# A nanobody interface with a halobacterial acyl-CoA thioesterase

The target was an acyl-CoA thioesterase from Halobacteria.

Target sequence: MDHPDLHYESAVEVRYSDLDTFGHVNNAVYATLCEEARVDYFRDVFDLGVHDISFVVARMELDYRKAIPDVGDVTIAVGITGFGRTSFTMGYELRYGDDVVATAETVQVAVDEAGEPIEVPTEWRDQVAAARTRADDA

Starting nanobody, numbered sequentially along the chain: QVQLQESGGGLVQAGGSLRLSCVASGRSISNFLMVWFRQAPGKERKFVAAIFEKLTFYAESVKGRFTISRDNAKNTVHLQMNSLKPEDTAVYYCHSDNHRSMENYWGKGTQVTVSS

Structure prediction before any mutation:
């Protein structure tokens, strides 16, 4: 992995219905691909399902580098690039074949069931560190 | 480094209003989660409201009465407190939270006292 903070990879399939009238993947779909990669990350790194995770995405930034010109797999390198007290930042690098087609960043605020910000679970720092070590050794 | 200074506290009658301000210096807070907490005598510090960009969060006990806002040009966060109750009596603290690091900062607090 060329980006040590982006230590986890997910593959998400783009289908014909994701293409716009110009034959390229719709720009809005890139955000959906990042979401799928984040779900995979939480499952594999934290052993958490979609119903076990309480956070709100507070900001997303996308840099579109290259159009995705067809159906097929997008490989997404993803990881937590920073922890705040009640928030955490994730980075994403999207590839189609050998091309980096986009980069992204999301900020998530951890919340309880009432939607109030709470501290990010303290064990997550160690779990991320362990996942990075496994990726480096692989 | 970020330094936070609260103002606008004071004594007010129940049903009244106050507007708290938190001015940050050192660097821009536009990319920080900005939070108001309060601490009543003998109680733990409790969440009141937060803002990141335009996304806002409120404790249930203050929804509809309090409004958090930010003015990035002035590096300032406000808490408009309407329909105040004696239960709102507390020291109100401004807090900033960097989303990329454990870097966070607390203000010194401003006293709000609501008399019946």
């Amino acid at each position: 992995m060329d980006h040590p903070d982006l230590h986890y990879e997910s593959a998400v399939e783009v289908r014909y219905s994701d293409l716009d009238t110009f034959g390229h993947v719709n720009n809005a779909v890139y955000a959906t691909l990042c979401e799928e990669a984040r779900v995979d990350y939480f499952r594999d790194v934290f052993d958490l399902g979609v119903h076990d995770i309480s956070f709100v995405v507070a900001r997303m930034e996308l840099d579109y580098r290259k159009a995705i010109p067809d159906v097929g797999d997008v490989t997404i390198a993803v990881g937590i690039t920073g922890f705040g007290r009640t928030s955490f930042t994730m980075g994403y690098e999207l590839r189609y074949g050998d091309d980096v087609v986009a980069t992204a960043e999301t900020v998530q605020v951890a919340v309880d069931e009432a939607g109030e910000p709470i501290e990010v679970p303290t064990e997550w720092r160690d779990q991320v560190a362990a996942a990075r070590t496994r990726a480096d050794d692989a | 480094q970020v330094q936070l200074q609260e103002s606008g506290g004071g004594l007010v009658q129940a049903g009244g209003s106050l507007r708290l301000s938190c001015v940050a210096s050192g660097r821009s807070i536009s990319n920080f989660l900005m939070v108001w907490f309060r601490q009543a005598p003998g109680k733990e510090r409790k969440f009141v409201a937060a803002i990141f960009e335009k996304l806002t969060f409120y404790a249930e006990s203050v929804k509809g009465r309090f409004t958090i806002s930010r003015d990035n040009a002035k590096n300032t966060v406000h808490l408009q407190m309407n329909s105040l109750k004696p239960e709102d009596t507390a020291v109100y603290y401004c807090h900033s939270d960097n989303h990329r690091s454990m870097e966070n900062y607390w203000g010194k607090g401003t006293q709000v006292t609501v008399s019946s």

All structures and outcomes here came from computer predictions of the interface, and none was measured.

## The binder's CDR loops

The first design changed the binder's F to V at position 57 and S to G at position 101. It was predicted to bind far more weakly than its parent, the starting nanobody. In CDR2, F57 had packed against the target's V56, V109, V111 and P117, while S101 in CDR3 had shared a backbone hydrogen bond with target F83. No reliable binding pose emerged, and neither mutation could be singled out.

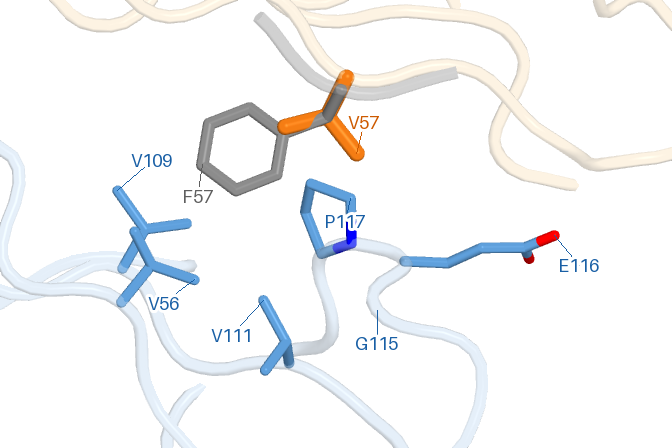
F to V at position 57 near target V56, V109, V111 and P117, with the old side chain gray, the new one orange and target residues blue. Throughout, dashed lines are the polar contacts of just the one model drawn; the discussion ignores those that don't recur across predictions.

The second design paired F to L at position 52, also in CDR2, with F to V at position 57. It was a poorer predicted binder. F52 had contacted target A58, R59 and V107, but leucine kept only A58. Valine merely brushed target G115 and P117. Both mutations reduced nonpolar contact, although their separate effects remained unknown.

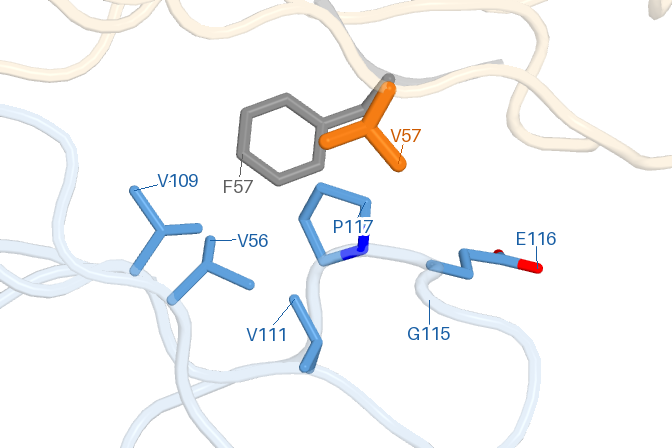
F to V at position 57, with target V56, V109, V111, G115 and P117.

Next came L to E at position 33 and S to K at position 101, together expected to hurt greatly. L33, in CDR1, had lightly touched target T86 and V109. A charge near valine could have been costly, as could altering the residue bonded to target F83, but no dependable pose was available to tell.

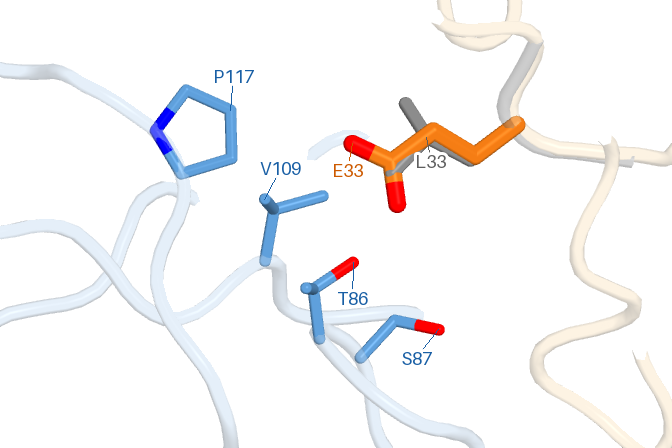
L to E at position 33, laid onto the parent's pose beside target T86 and V109.

## The target's R85 loop and neighboring strands

Changing D to W at position 97, in CDR3, gave a much poorer predicted binder. Aspartate had packed against target R85 and hydrogen-bonded to the backbone of R85 and T86. Tryptophan yielded no trustworthy pose. Its large, uncharged ring probably could not replace a compact carboxylate, which accepts hydrogen bonds well.

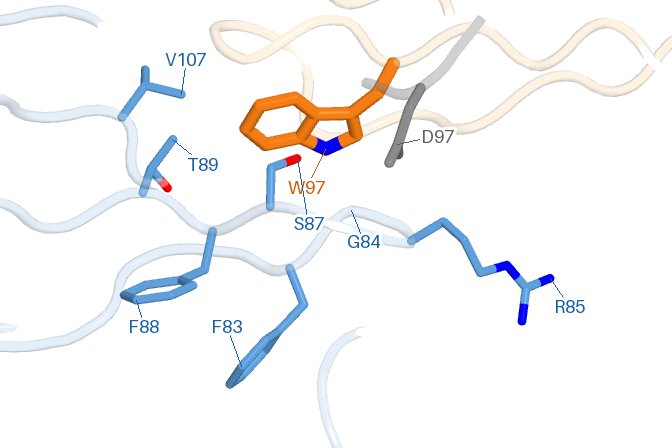
D to W at position 97, near target F83, G84, R85 and S87.

With Y to R at position 58 and D to Y at position 97, the nanobody was predicted to bind more weakly. CDR2 position 58 only grazed the target, at E116 before and at E116 and P117 afterward. Y97 gave up aspartate's contacts, packing instead on target F83 and G84 and hydrogen-bonding to T89 and the G82 backbone.

The pose also shifted. Binder F37 gained contact with target T86, and binder H99 traded its hydrogen bonds to target T89 for one to E105. Binder F47 left target E116, while binder R45 approached the like charge of target R85. The new contacts apparently did not repay these costs.

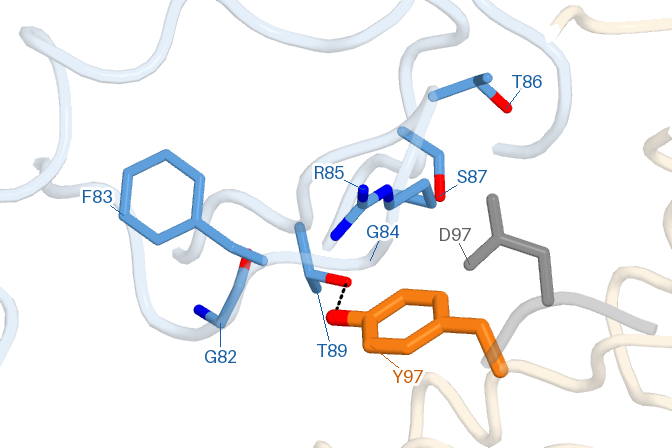
D to Y at position 97, with target G82, F83, G84, R85 and T89.

Another design combined F to W at position 52 with F to Y at position 57. The pair was expected to hurt severely. Both phenylalanines had rested on the target's strands, and their replacements gave no credible pose. Extra bulk or polarity may have fitted this largely nonpolar surface badly.

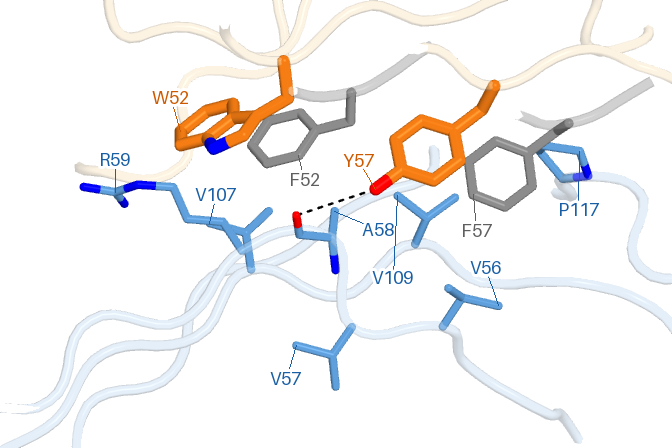
F to W at position 52 and F to Y at position 57, near target V56, A58, R59 and V109.

F to K at position 52 and D to Y at position 97 together produced a far poorer predicted binder. The complex could not be modelled with confidence. Lysine put a positive charge where a ring had touched target R59, and tyrosine removed the carboxylate beside target R85. Either could have contributed.

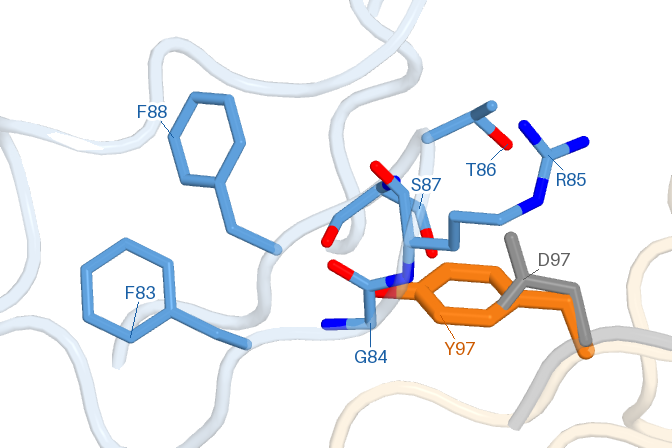
D to Y at position 97, overlaid on the parent's pose near target R85 and T86.

A design carrying only S to P at position 101 was predicted to bind much more weakly. Serine's backbone had paired with that of target F83, whereas the proline variant had no reliable pose. Proline restricts the chain and lacks an amide hydrogen. The pairing may have been sensitive to local geometry, which would also fit the earlier glycine and lysine designs.

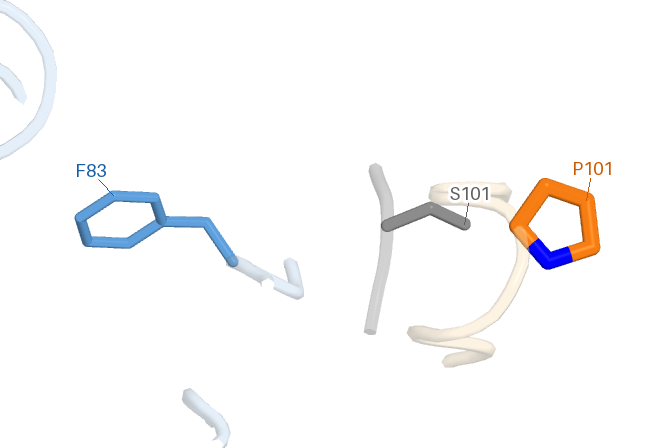
S to P at position 101, placed on the parent's pose beside target F83.

## The charged residues R59 and E105 of the target

Mutating E to Q at position 53 and A to Y at position 59, both in CDR2, left predicted binding about the same. Glutamine still packed against target R59 but lost glutamate's salt bridge. Binder position 59 had only glancing contact with target E116 in either form. Unless the two effects cancelled, the salt bridge added little.

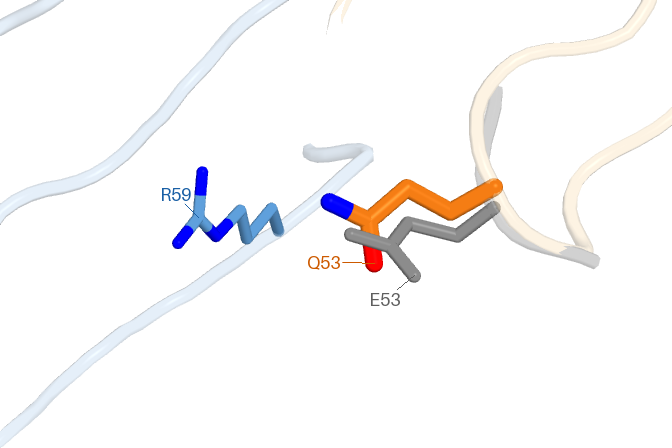
E to Q at position 53, beside target R59.

R to I at position 100, in CDR3, was expected neither to help nor to hurt. Arginine's salt bridge with target E105 gave way to faint contact with F83 and G84, and binder H99 lost its hydrogen bonds to target T89. These polar contacts seemed dispensable, perhaps because water competed for them. The starting nanobody remained the parent.

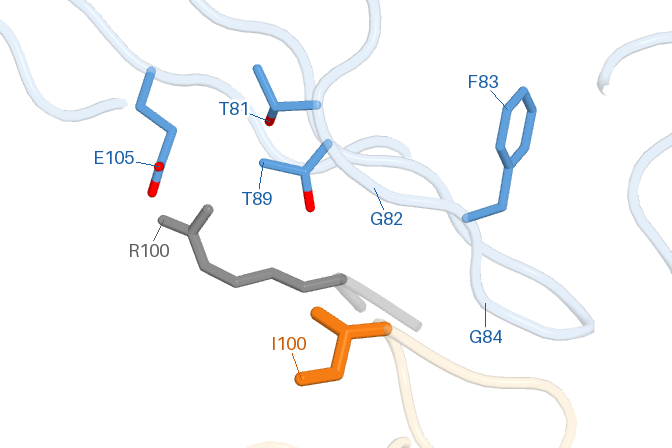
R to I at position 100, with target F83, G84, T89 and E105.

## The strand surface and its flanking loops

The following design changed L to V at position 55 and H to F at position 99. It was predicted to bind more tightly and became the parent. In CDR2, valine preserved leucine's contact with target A58. In CDR3, H99 had packed on target V107 and hydrogen-bonded to T89. F99 packed on target R59, T89 and V107, and its backbone hydrogen-bonded to S87. Broader nonpolar packing was a plausible explanation, although neither mutation was tested alone.

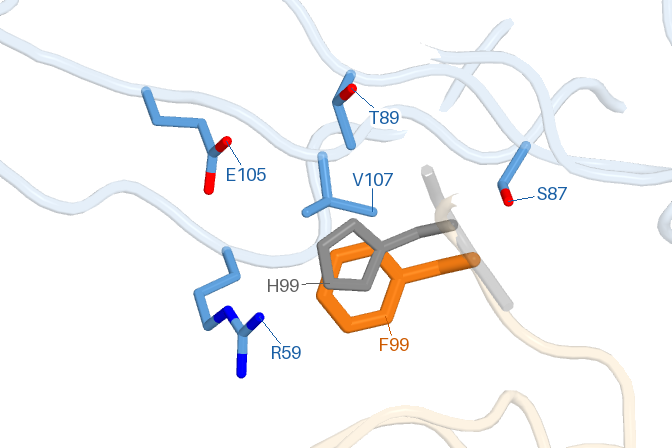
H to F at position 99, with target R59, S87, T89 and V107.

On this parent, F to W at position 57 made a poorer predicted binder. Tryptophan retained target V56, V109 and P117 but lost V111, and binder L33 lost a contact it now had with target P117. The larger ring probably matched the patch less closely.

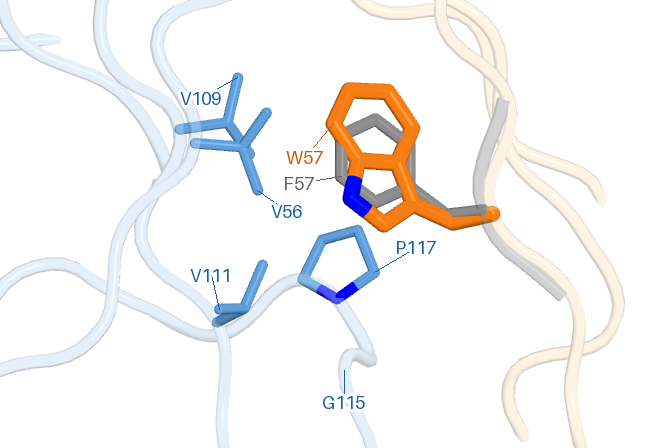
F to W at position 57, among target V56, V109, V111 and P117.

Replacing D with G at position 97 was expected to hurt badly. In the current parent, aspartate packed against target R85 and formed a salt bridge with it. Glycine gave no convincing pose. Since both larger and smaller replacements had fared poorly, the carboxylate itself probably mattered.

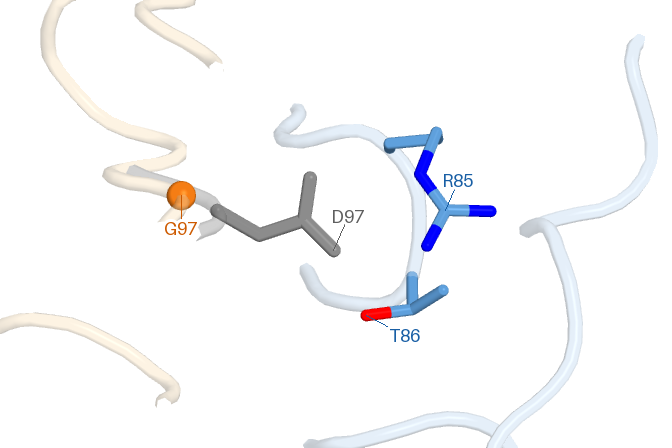
D to G at position 97, superimposed on the parent's pose near target R85 and T86.

F to Y at position 99 made essentially no difference to predicted binding, so phenylalanine stayed. Tyrosine kept the packing on target R59 and V107 and the backbone bond to S87. It gained a hydrogen bond to R59 but lost packing on T89, possibly an even trade.

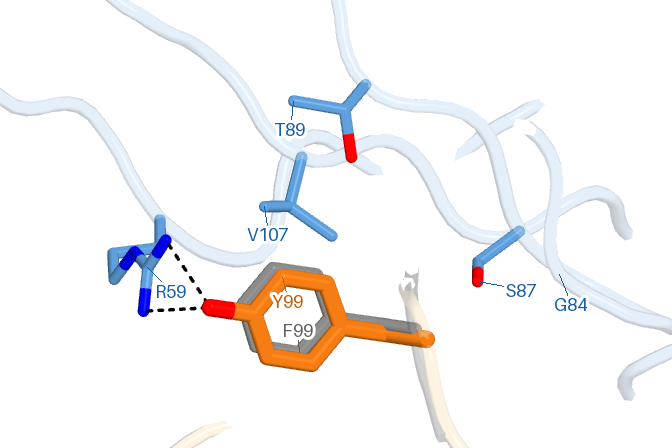
F to Y at position 99, with target R59, S87, T89 and V107.

With F to V at position 57 as its only mutation, the next design was predicted to bind far more weakly. Valine exchanged all four of phenylalanine's target partners for G115 alone. Binder F99 also lost target R59 and T89, though binder D97 gained a hydrogen bond to target T86. Valine seemed too short for this patch, just as tryptophan had seemed too bulky.

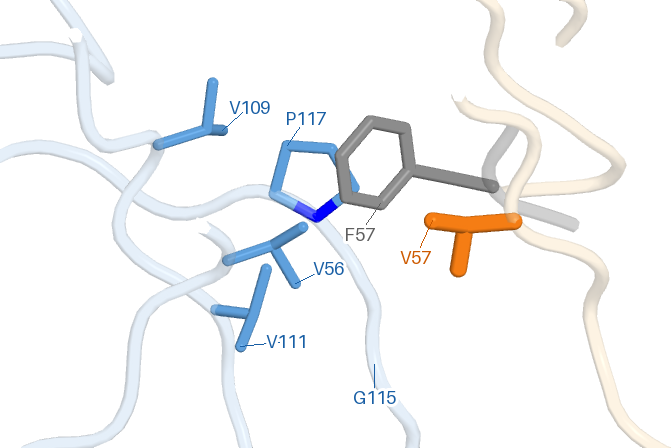
F to V at position 57, near target V56, V109, V111, G115 and P117.

F to L at position 52, now by itself, gave a better predicted binder and was kept. Leucine held on to target A58 but gave up R59 and V107, while binder L33 lost target P117 and binder F99 lost target R59. These contacts did not explain the gain. The result suggested that valine at position 57 had driven the second design's decline, although the parents differed.

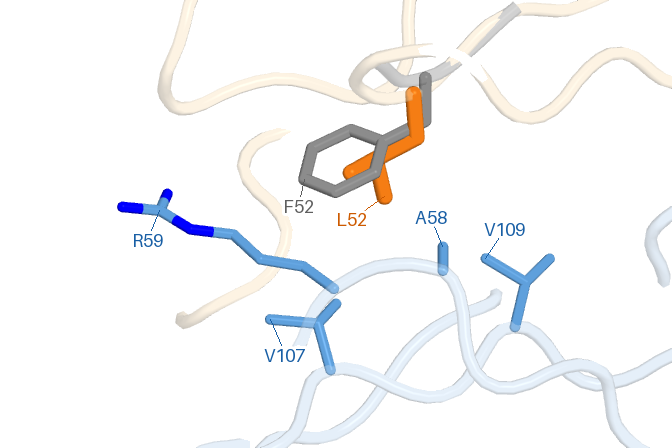
F to L at position 52, with target A58, R59 and V107.

## The whole interface

That last design was the best overall, carrying L52, V55 and F99. It was predicted to bind far more tightly than the starting nanobody, with moderate confidence in the modelled interface.

Final sequence: QVQLQESGGGLVQAGGSLRLSCVASGRSISNFLMVWFRQAPGKERKFVAAILEKVTFYAESVKGRFTISRDNAKNTVHLQMNSLKPEDTAVYYCHSDNFRSMENYWGKGTQVTVSS

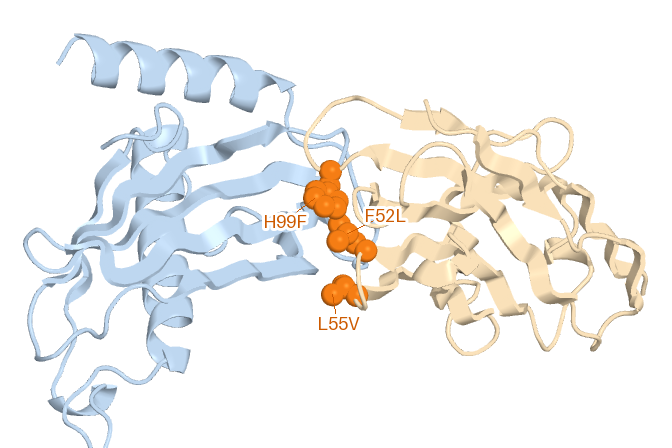
The final complex, with the target pale blue, the binder pale orange and the side chains changed from the start as orange spheres.

The predictions favored three anchors in the binder: phenylalanine at 57 against target V56, V109, V111 and P117; aspartate at 97 beside target R85; and serine at 101, pairing its backbone with target F83. Around these, they favored modest aliphatic side chains at 52 and 55 against target A58, and phenylalanine or tyrosine at 99 over target V107. Binder F47 and M102 also contacted the target but were never varied.

The salt bridges from binder positions 53 and 100 appeared optional. The predictions argued against shrinking or enlarging the ring at 57, removing the carboxylate at 97, or placing proline at 101.